# Editing a minibinder against a COQ10 START domain protein

The binder covered a largely nonpolar surface of strands, loops and helices, edged with charged side chains, on the coenzyme Q-binding protein COQ10 START domain-containing protein of an Armatimonadota bacterium. All structures and binding effects described here were computed, and none was measured.

Target sequence: MPKVESSIIIKGDIDKVFECARDIERFPEYMPDVKEVTVLERDGDRVVSEWTAYIPDFKMTVKWVEEDIWNKDAYTCEFKLIKGDYAAYSGKWTFSKVEDGTKFDSVVEYEYEVPLIGSLIKGLVQRKVQENVDQILIGVKRRVEESS

Starting binder: NNRPLSMAEIFIILKSLAKLAKLIMKSSGDKAKEYKKILIQMIEAFDKSDHKSLDKLMKKTKKLQ

Predicted starting complex, target first:
């Protein structure tokens, strides 16, 4: 299963960083392709949410449902796609204290199937997923650091 | 419009590439050559995060039989 990893240092207290990342309904404020995040279910640390993206150049609205399991004691979130029209993904966010602030780590696994050329484009797909994952971490960093 | 592609965009593009690949496998002659040309163009646009080219190519792909 293809995997990408990303890491960033955020200038901020770990509790503030964790709570900003957990505030997923505000992601449209700093993730330009995300139009709306709606919490469908909240059962303690388990959150099910519907994500809406508008892709202007394709004139498309895309929706998917993600399940998040938050753990405040470990400073982690395990997430996975549970409903959508495309390939599955899952991953984990980990936050840890460091000398210069908070380290935010992301690991994402994904799968897709493209006949004929799937292995030929594997590196290209991985690079595009990597770029996306990196931008999510940058967005969270920006949110936290601008609110200080 | 050369922003990084969203996860949704990435997988929609992959779905279109899969359709083209299936069409190539079921066709021959001039049709297979045309599908292969579109496939190559879409891979190039995907590599560059060229949203305008991707939109045009995906619309073209939706019309194919």
């Amino acid at each position: 299963m293809p995997k990408v990893e990303s890491s960033i240092i955020i200038k901020g207290d770990i509790d503030k960083v964790f709570e900003c990342a957990r505030d997923i309904e505000r992601f449209p404020e700093y993730m330009p392709d995300v139009k709306e995040v709606t919490v469908l279910e909240r059962d303690g640390d388990r959150v099910v949410s519907e994500w809406t993206a508008y892709i202007p150049d394709f004139k498309m609205t895309v929706k998917w449902v993600e399940e998040d399991i938050w753990n405040k004691d470990a400073y982690t979130c395990e997430f996975k796609l549970i409903k959508g029209d495309y390939a599955a993904y899952s991953g984990k966010w980990t936050f840890s204290k460091v000398e210069d602030g908070t380290k935010f780590d992301s690991v994402v696994e994904y799968e897709y199937e493209v006949p004929l050329i799937g292995s030929l484009i594997k590196g290209l797909v991985q690079r595009k997923v990597q770029e996306n994952v990196d931008q999510i971490l940058i967005g969270v960093k920006r949110r936290v650091e601008e609110s200080s | 419009n050369n922003r990084p592609l969203s996860m949704a965009e990435i997988f929609i593009i992959l779905k279109s590439l899969a359709k083209l690949a299936k069409l190539i496998m079921k066709s021959s002659g001039d049709k297979a050559k045309e599908y292969k040309k579109i496939l190559i163009q879409m891979i190039e646009a995907f590599d560059k995060s060229d949203h305008k080219s991707l939109d045009k190519l995906m619309k073209k792909t939706k019309k194919l039989q």

The binder had three helices. The first ran between the target's strands and its Val114–Leu116 loop, the second lay against target Leu124 and Lys128, and the third covered target Phe58. Each variant was built from the running best, initially the starting binder, and compared with it.

## The first helix and its neighbors

The pair p.Glu9Asp and p.Lys22Leu gave a predicted loss. Binder Asp9 kept a negative charge near target Asp33 but no longer reached target Ile55 and Phe58, while binder Leu22 touched target Pro115 as lysine had. The shorter acid may have kept the repulsion while giving up useful packing.

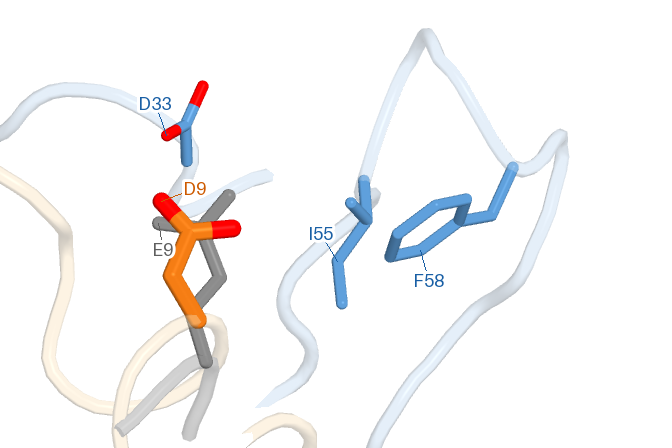
The p.Glu9Asp site with target Asp33, Ile55 and Phe58, showing the old side chain in gray, the new one in orange and target residues in blue. Here and below, any dashes link polar atoms that lie close in one sampled model; the text goes by what most predictions agree on, which may be fewer bonds.

Together, p.Ala18Leu and p.Ala21Tyr were strongly disfavored by the calculation. Binder position 18 shifted from target Val114 to Pro115, and binder Tyr21 added target Ile117. However, binder Leu14, Lys22 and Ile24 lost contacts with the same loop, suggesting that the added bulk displaced it.

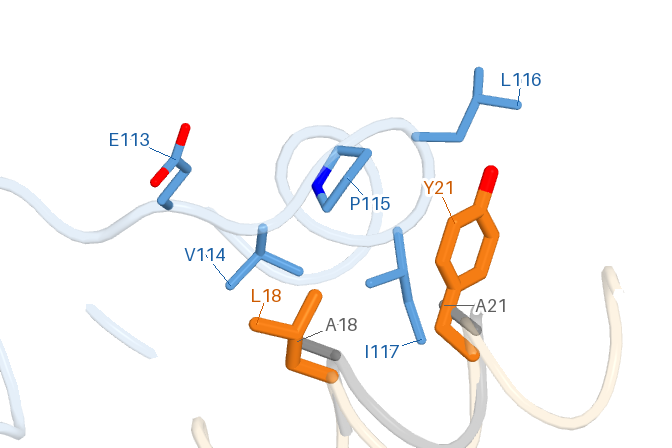
The edits p.Ala21Tyr and p.Ala18Leu beside target Val114, Pro115, Leu116 and Ile117.

Combining p.Arg3Tyr, p.Ile10Gln, p.Phe11Ile and p.Met58Leu left the prediction about level. The binder lost its salt bridge to target Asp33, and its Gln10 exchanged contact with target Val129 for a backbone hydrogen bond to target Lys128. Binder Ile11 stayed against target Tyr86, and binder Leu58 against target Phe58. Gains and losses may have canceled.

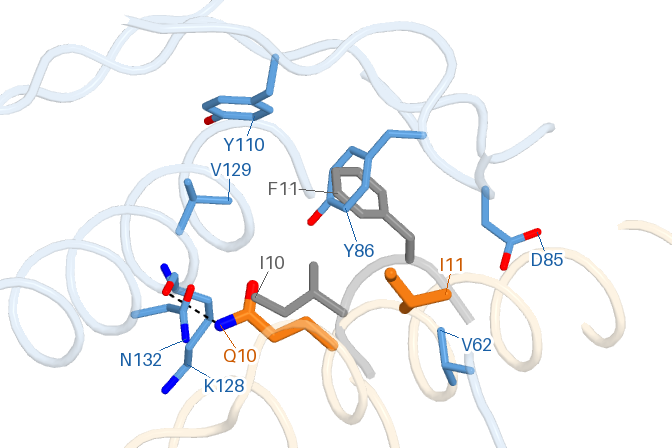
The edits p.Phe11Ile and p.Ile10Gln with target Val62, Asp85, Tyr86, Lys128 and Val129.

With p.Ala8Pro and p.Ser49Asn, the variant came out ahead in the prediction and became the running best. Binder Pro8 retained target Val62 and added Trp64; proline is often tolerated near the start of a helix. In the loop after the second helix, binder Asn49 kept the hydrogen bond to target Lys128 and added one to Glu131. Either edit could have been responsible.

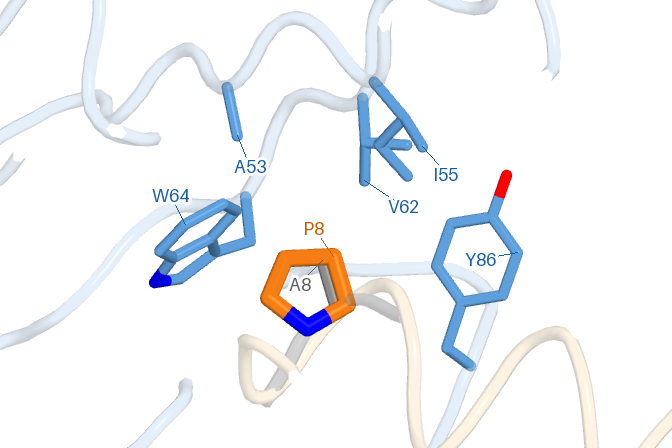
The p.Ala8Pro site with target Ala53, Ile55, Val62, Trp64 and Tyr86.

The edits p.Leu14His and p.Asp55Glu were predicted to impair binding severely. Binder His14 hydrogen-bonded to the backbone of target Glu113 but left target Val114 and Val125. In the third helix, binder Glu55 brought its charge close to target Asp57. Both lost nonpolar contact and repulsion were plausible causes.

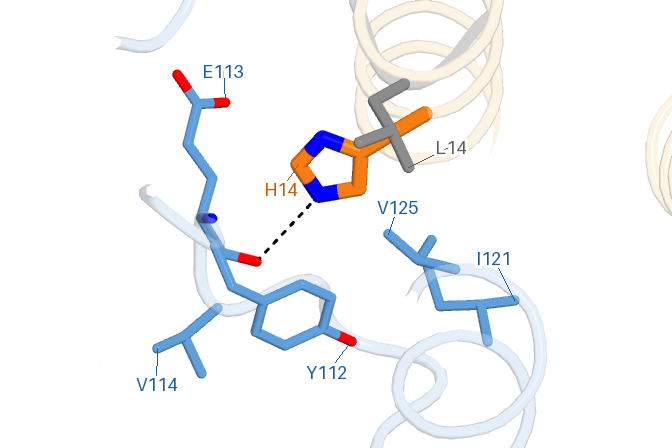
The p.Leu14His site with target Tyr112, Glu113, Val114 and Val125.

## The target helix around Lys128

On its own, p.Phe46Gln produced a large predicted loss. Glutamine kept the contact with target Leu124 and the backbone hydrogen bond to target Lys128, but no longer lay against that lysine. The phenyl ring had probably covered the lysine's hydrocarbon stem in a way that an amide could not.

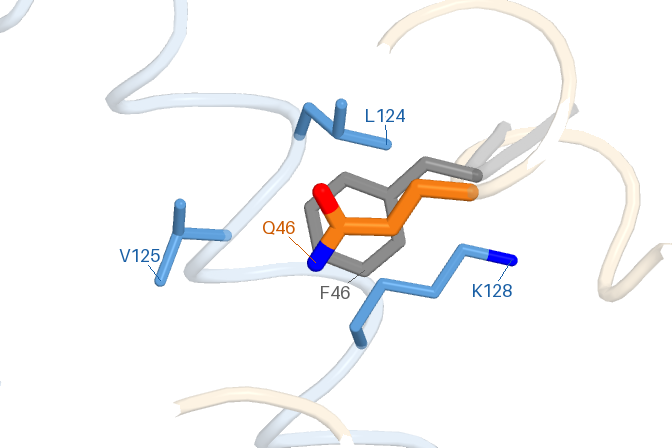
The p.Phe46Gln site with target Leu124, Val125 and Lys128.

The p.Ile10Phe variant was much less likely to bind, by the model. The ring kept target Lys128 and Val129 and added Val125, but binder Arg3, Pro4 and Met7 lost contacts with target Asp33, Glu131 and Val129, respectively. Since glutamine had been tolerated here alongside other edits, crowding was a likely explanation.

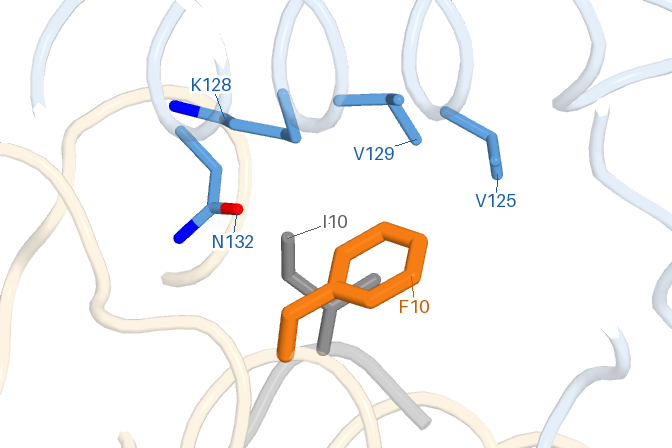
The p.Ile10Phe site with target Val125, Lys128, Val129 and Asn132.

A variant carrying p.Leu5Ile, p.Met7Ile, p.Leu14Pro and p.Phe46His fell far behind in the prediction, and the model could not place it reliably. Previously, the backbone of binder Leu5 had bonded to target Asn132, and binder Met7 had touched target Tyr89, Val129 and Asn132. A mid-helix proline at 14 and a more polar ring at 46 were reasonable suspects, though neither was isolated.

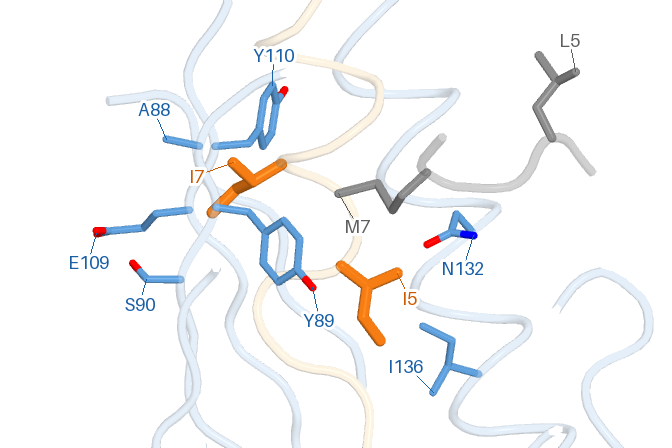
The edits p.Met7Ile and p.Leu5Ile near target Tyr89, Tyr110 and Asn132, with the variant laid onto the earlier design's pose.

Introducing p.Asn1Ser and p.Phe46Met made little predicted difference. Binder position 1, which had only grazed target Asp57, now had no consistent partner. Binder Met46 preserved the ring's contacts with target Leu124 and Lys128, suggesting that a large nonpolar side chain sufficed without being aromatic.

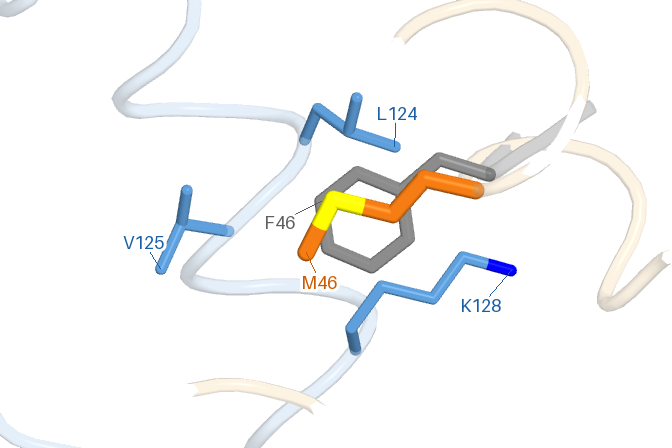
The p.Phe46Met site with target Leu124, Val125 and Lys128.

The calculation disfavored the combination of p.Pro8Ala, p.Phe11Met, p.Leu14Val and p.Asp47Asn. Binder Ala8 lost target Trp64, binder Met11 kept only target Tyr86, and binder Val14 kept only target Tyr112. At binder position 47, the salt bridge to target Arg127 became a hydrogen bond. Several modest sacrifices may have added up.

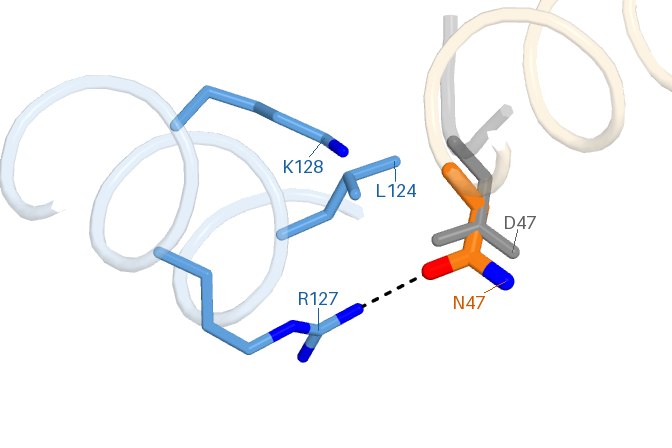
The p.Asp47Asn site with target Leu124, Arg127 and Lys128.

A large predicted loss followed p.Leu5Glu, p.Ala18Leu, p.Phe46Ser and p.Lys52Ala, leaving no dependable binding arrangement. Serine removed the ring that had covered target Leu124 and Lys128, while leucine again added bulk beside target Val114. Both echoed earlier losses, but their effects could not be separated from the other edits.

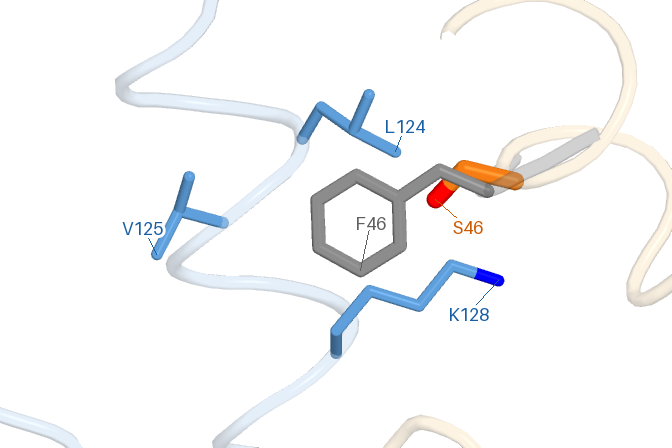
The p.Phe46Ser site near target Leu124, Val125 and Lys128, with the variant laid onto the earlier design's pose.

## The strand face and adjoining loops

The single edit p.Glu9Ala was predicted to improve binding and was carried into the running best. Alanine removed the negative charge near target Asp33, kept target Ile55 and added Phe58. Binder Ser6 now hydrogen-bonded to target Asp33, and binder Arg3 formed a salt bridge with target Asp57. Relief of repulsion fit both this result and the earlier loss with aspartate.

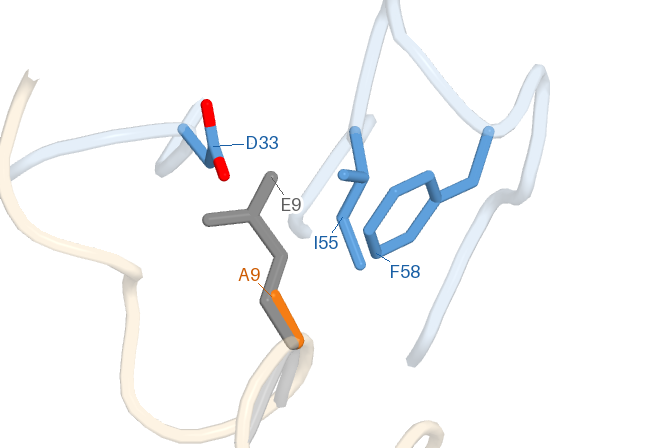
The p.Glu9Ala site with target Asp33, Ile55 and Phe58.

With p.Pro8Trp, p.Ala9Val, p.Ala18Met and p.Ala21Phe, binding was much less likely, by the model. Binder Trp8 added target Tyr86, and binder Val9 kept alanine's partners. However, binder Met18 only brushed target Val114, binder Phe21 traded target Pro115 for Ile117, and binder Ser6 lost target Pro32 and Asp33. The larger side chains may have kept the helix from seating closely.

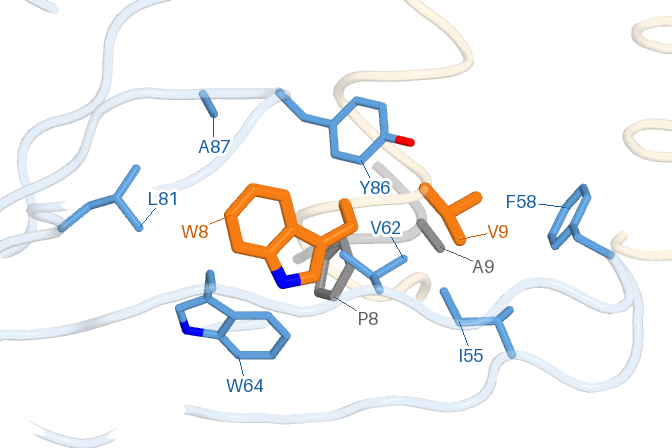
The edits p.Pro8Trp and p.Ala9Val with target Ile55, Phe58, Val62, Trp64 and Tyr86.

The variant with p.Leu14Glu and p.Lys48Ala came out behind in the prediction. Binder Glu14 retained target Tyr112 and Val125 but lost Val114, whereas position 48 remained marginal to target Lys128. Placing a charge among nonpolar residues was the more likely cost.

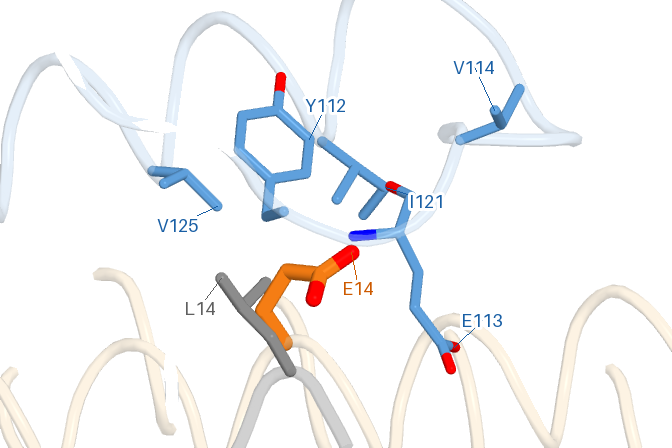
The p.Leu14Glu site with target Tyr112, Val114, Ile121 and Val125.

The calculation strongly disfavored p.Phe11Tyr with p.Phe46Asp and found no reliable placement for the binder. Tyrosine added a hydroxyl to a ring that had touched target Tyr86 and Ala87. Aspartate put a short, charged group beside target Leu124, which, given the other results at position 46, may have been enough to explain the loss.

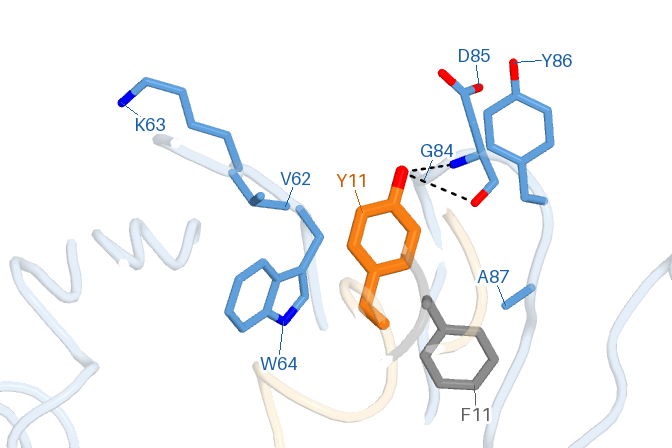
The p.Phe11Tyr site near target Val62, Trp64, Tyr86 and Ala87, with the variant laid onto the earlier design's pose.

Together, p.Ile12Val, p.Lys15Arg, p.Ala21Ser and p.Asp55Gly yielded a predicted gain, and all entered the running best. Binder Val12 kept target Met60 and exchanged Val62 and Tyr86 for Phe58, while binder Arg15 largely withdrew from target Tyr86. Binder Ser21 preserved alanine's contacts and hydrogen-bonded to the backbone of target Pro115. Binder Gly55 gave up most contact but removed an acid beside target Asp57. The new bond and the lost charge may have helped, though no edit was tested alone.

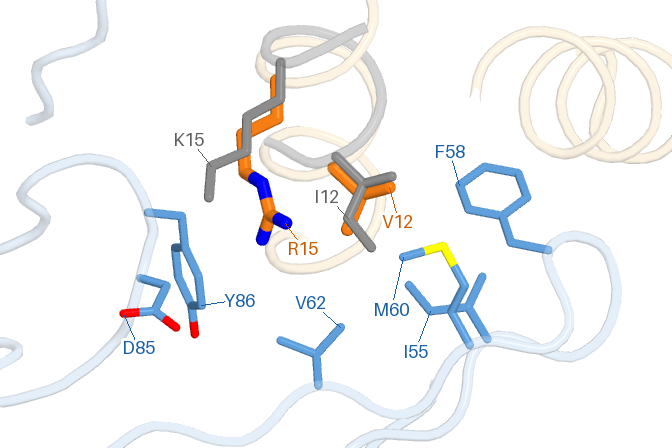
The edits p.Ile12Val and p.Lys15Arg with target Phe58, Met60, Val62, Asp85 and Tyr86.

## The binder's N-terminal loop

Predicted binding was essentially unchanged by p.Pro4Val, which was not retained. Valine kept target Glu131 and exchanged Gln135 for Asn132, apparently an even trade at this polar edge.

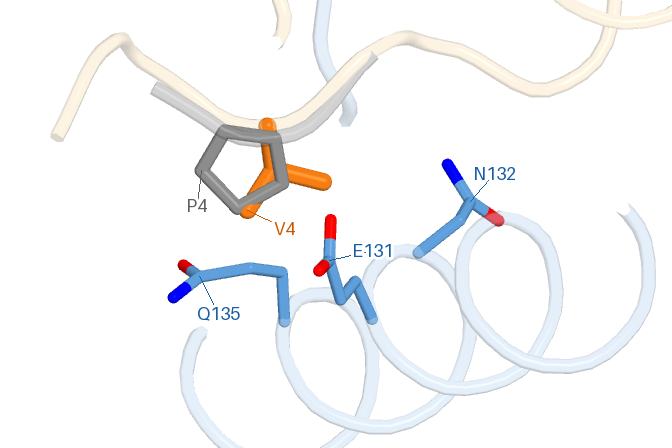
The p.Pro4Val site with target Glu131, Asn132 and Gln135.

The edits p.Leu5Tyr, p.Ser6Pro, p.Leu17Gln and p.Lys52Arg were predicted to impair binding. Binder Tyr5 added target Phe58, but binder Pro6 lost target Pro32 and the hydrogen bond to target Asp33. Binder Gln17 loosened its contact with target Val114, and position 52 stayed peripheral. The losses at 6 and 17 may have outweighed the added ring.

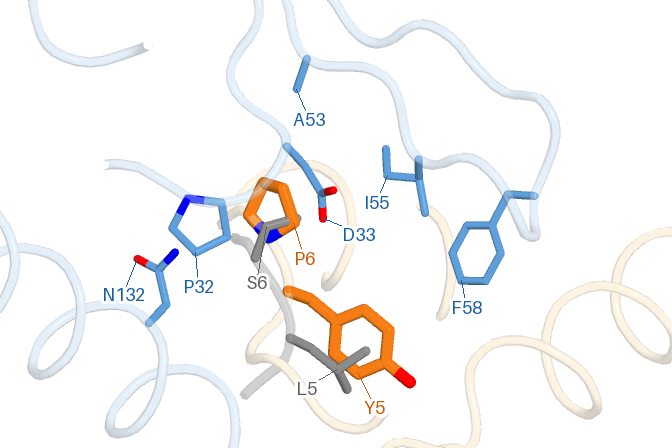
The edits p.Ser6Pro and p.Leu5Tyr with target Pro32, Asp33, Phe58 and Asn132.

## The complete interface

The overall best design carried p.Ala8Pro, p.Glu9Ala, p.Ile12Val, p.Lys15Arg, p.Ala21Ser, p.Ser49Asn and p.Asp55Gly. It came out far ahead of the starting binder in the prediction, with a confidently modelled interface.

Final binder: NNRPLSMPAIFVILRSLAKLSKLIMKSSGDKAKEYKKILIQMIEAFDKNDHKSLGKLMKKTKKLQ

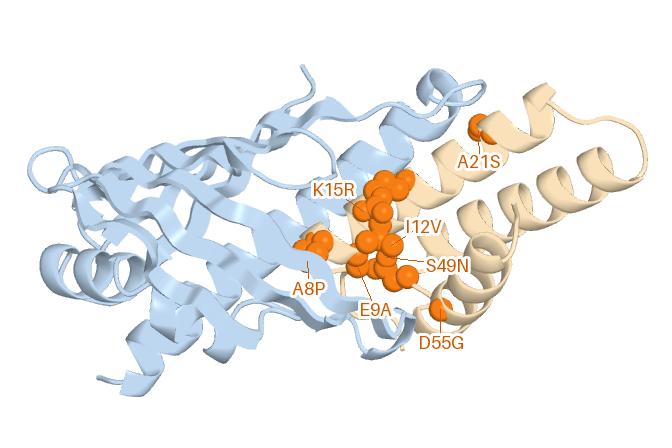
The final complex, with the target in pale blue, the binder in pale orange and side chains that differ from the start as orange spheres.

The predictions favored a large nonpolar side chain, phenylalanine or methionine, at binder position 46 against target Leu124 and Lys128. They also favored keeping binder Leu14 among target Tyr112, Val114 and Val125, although every replacement there came with other edits. Elsewhere on the first helix, the favored designs had compact residues: proline at 8 against target Trp64, alanine at 9 near target Asp33, and alanine at 18 with alanine or serine at 21 along the target's Val114–Leu116 loop. Around this core, they paired binder Ser6 with target Asp33, binder Asp47 with target Arg127, and binder Asn49 with target Lys128 and Glu131.

The calculation argued most directly against an acid at binder position 9, an aromatic ring at 10 and a polar side chain at 46. Evidence from combined edits also weighed against bulk at 18 and 21, polar or shorter residues at 14, and an acid close to target Asp57.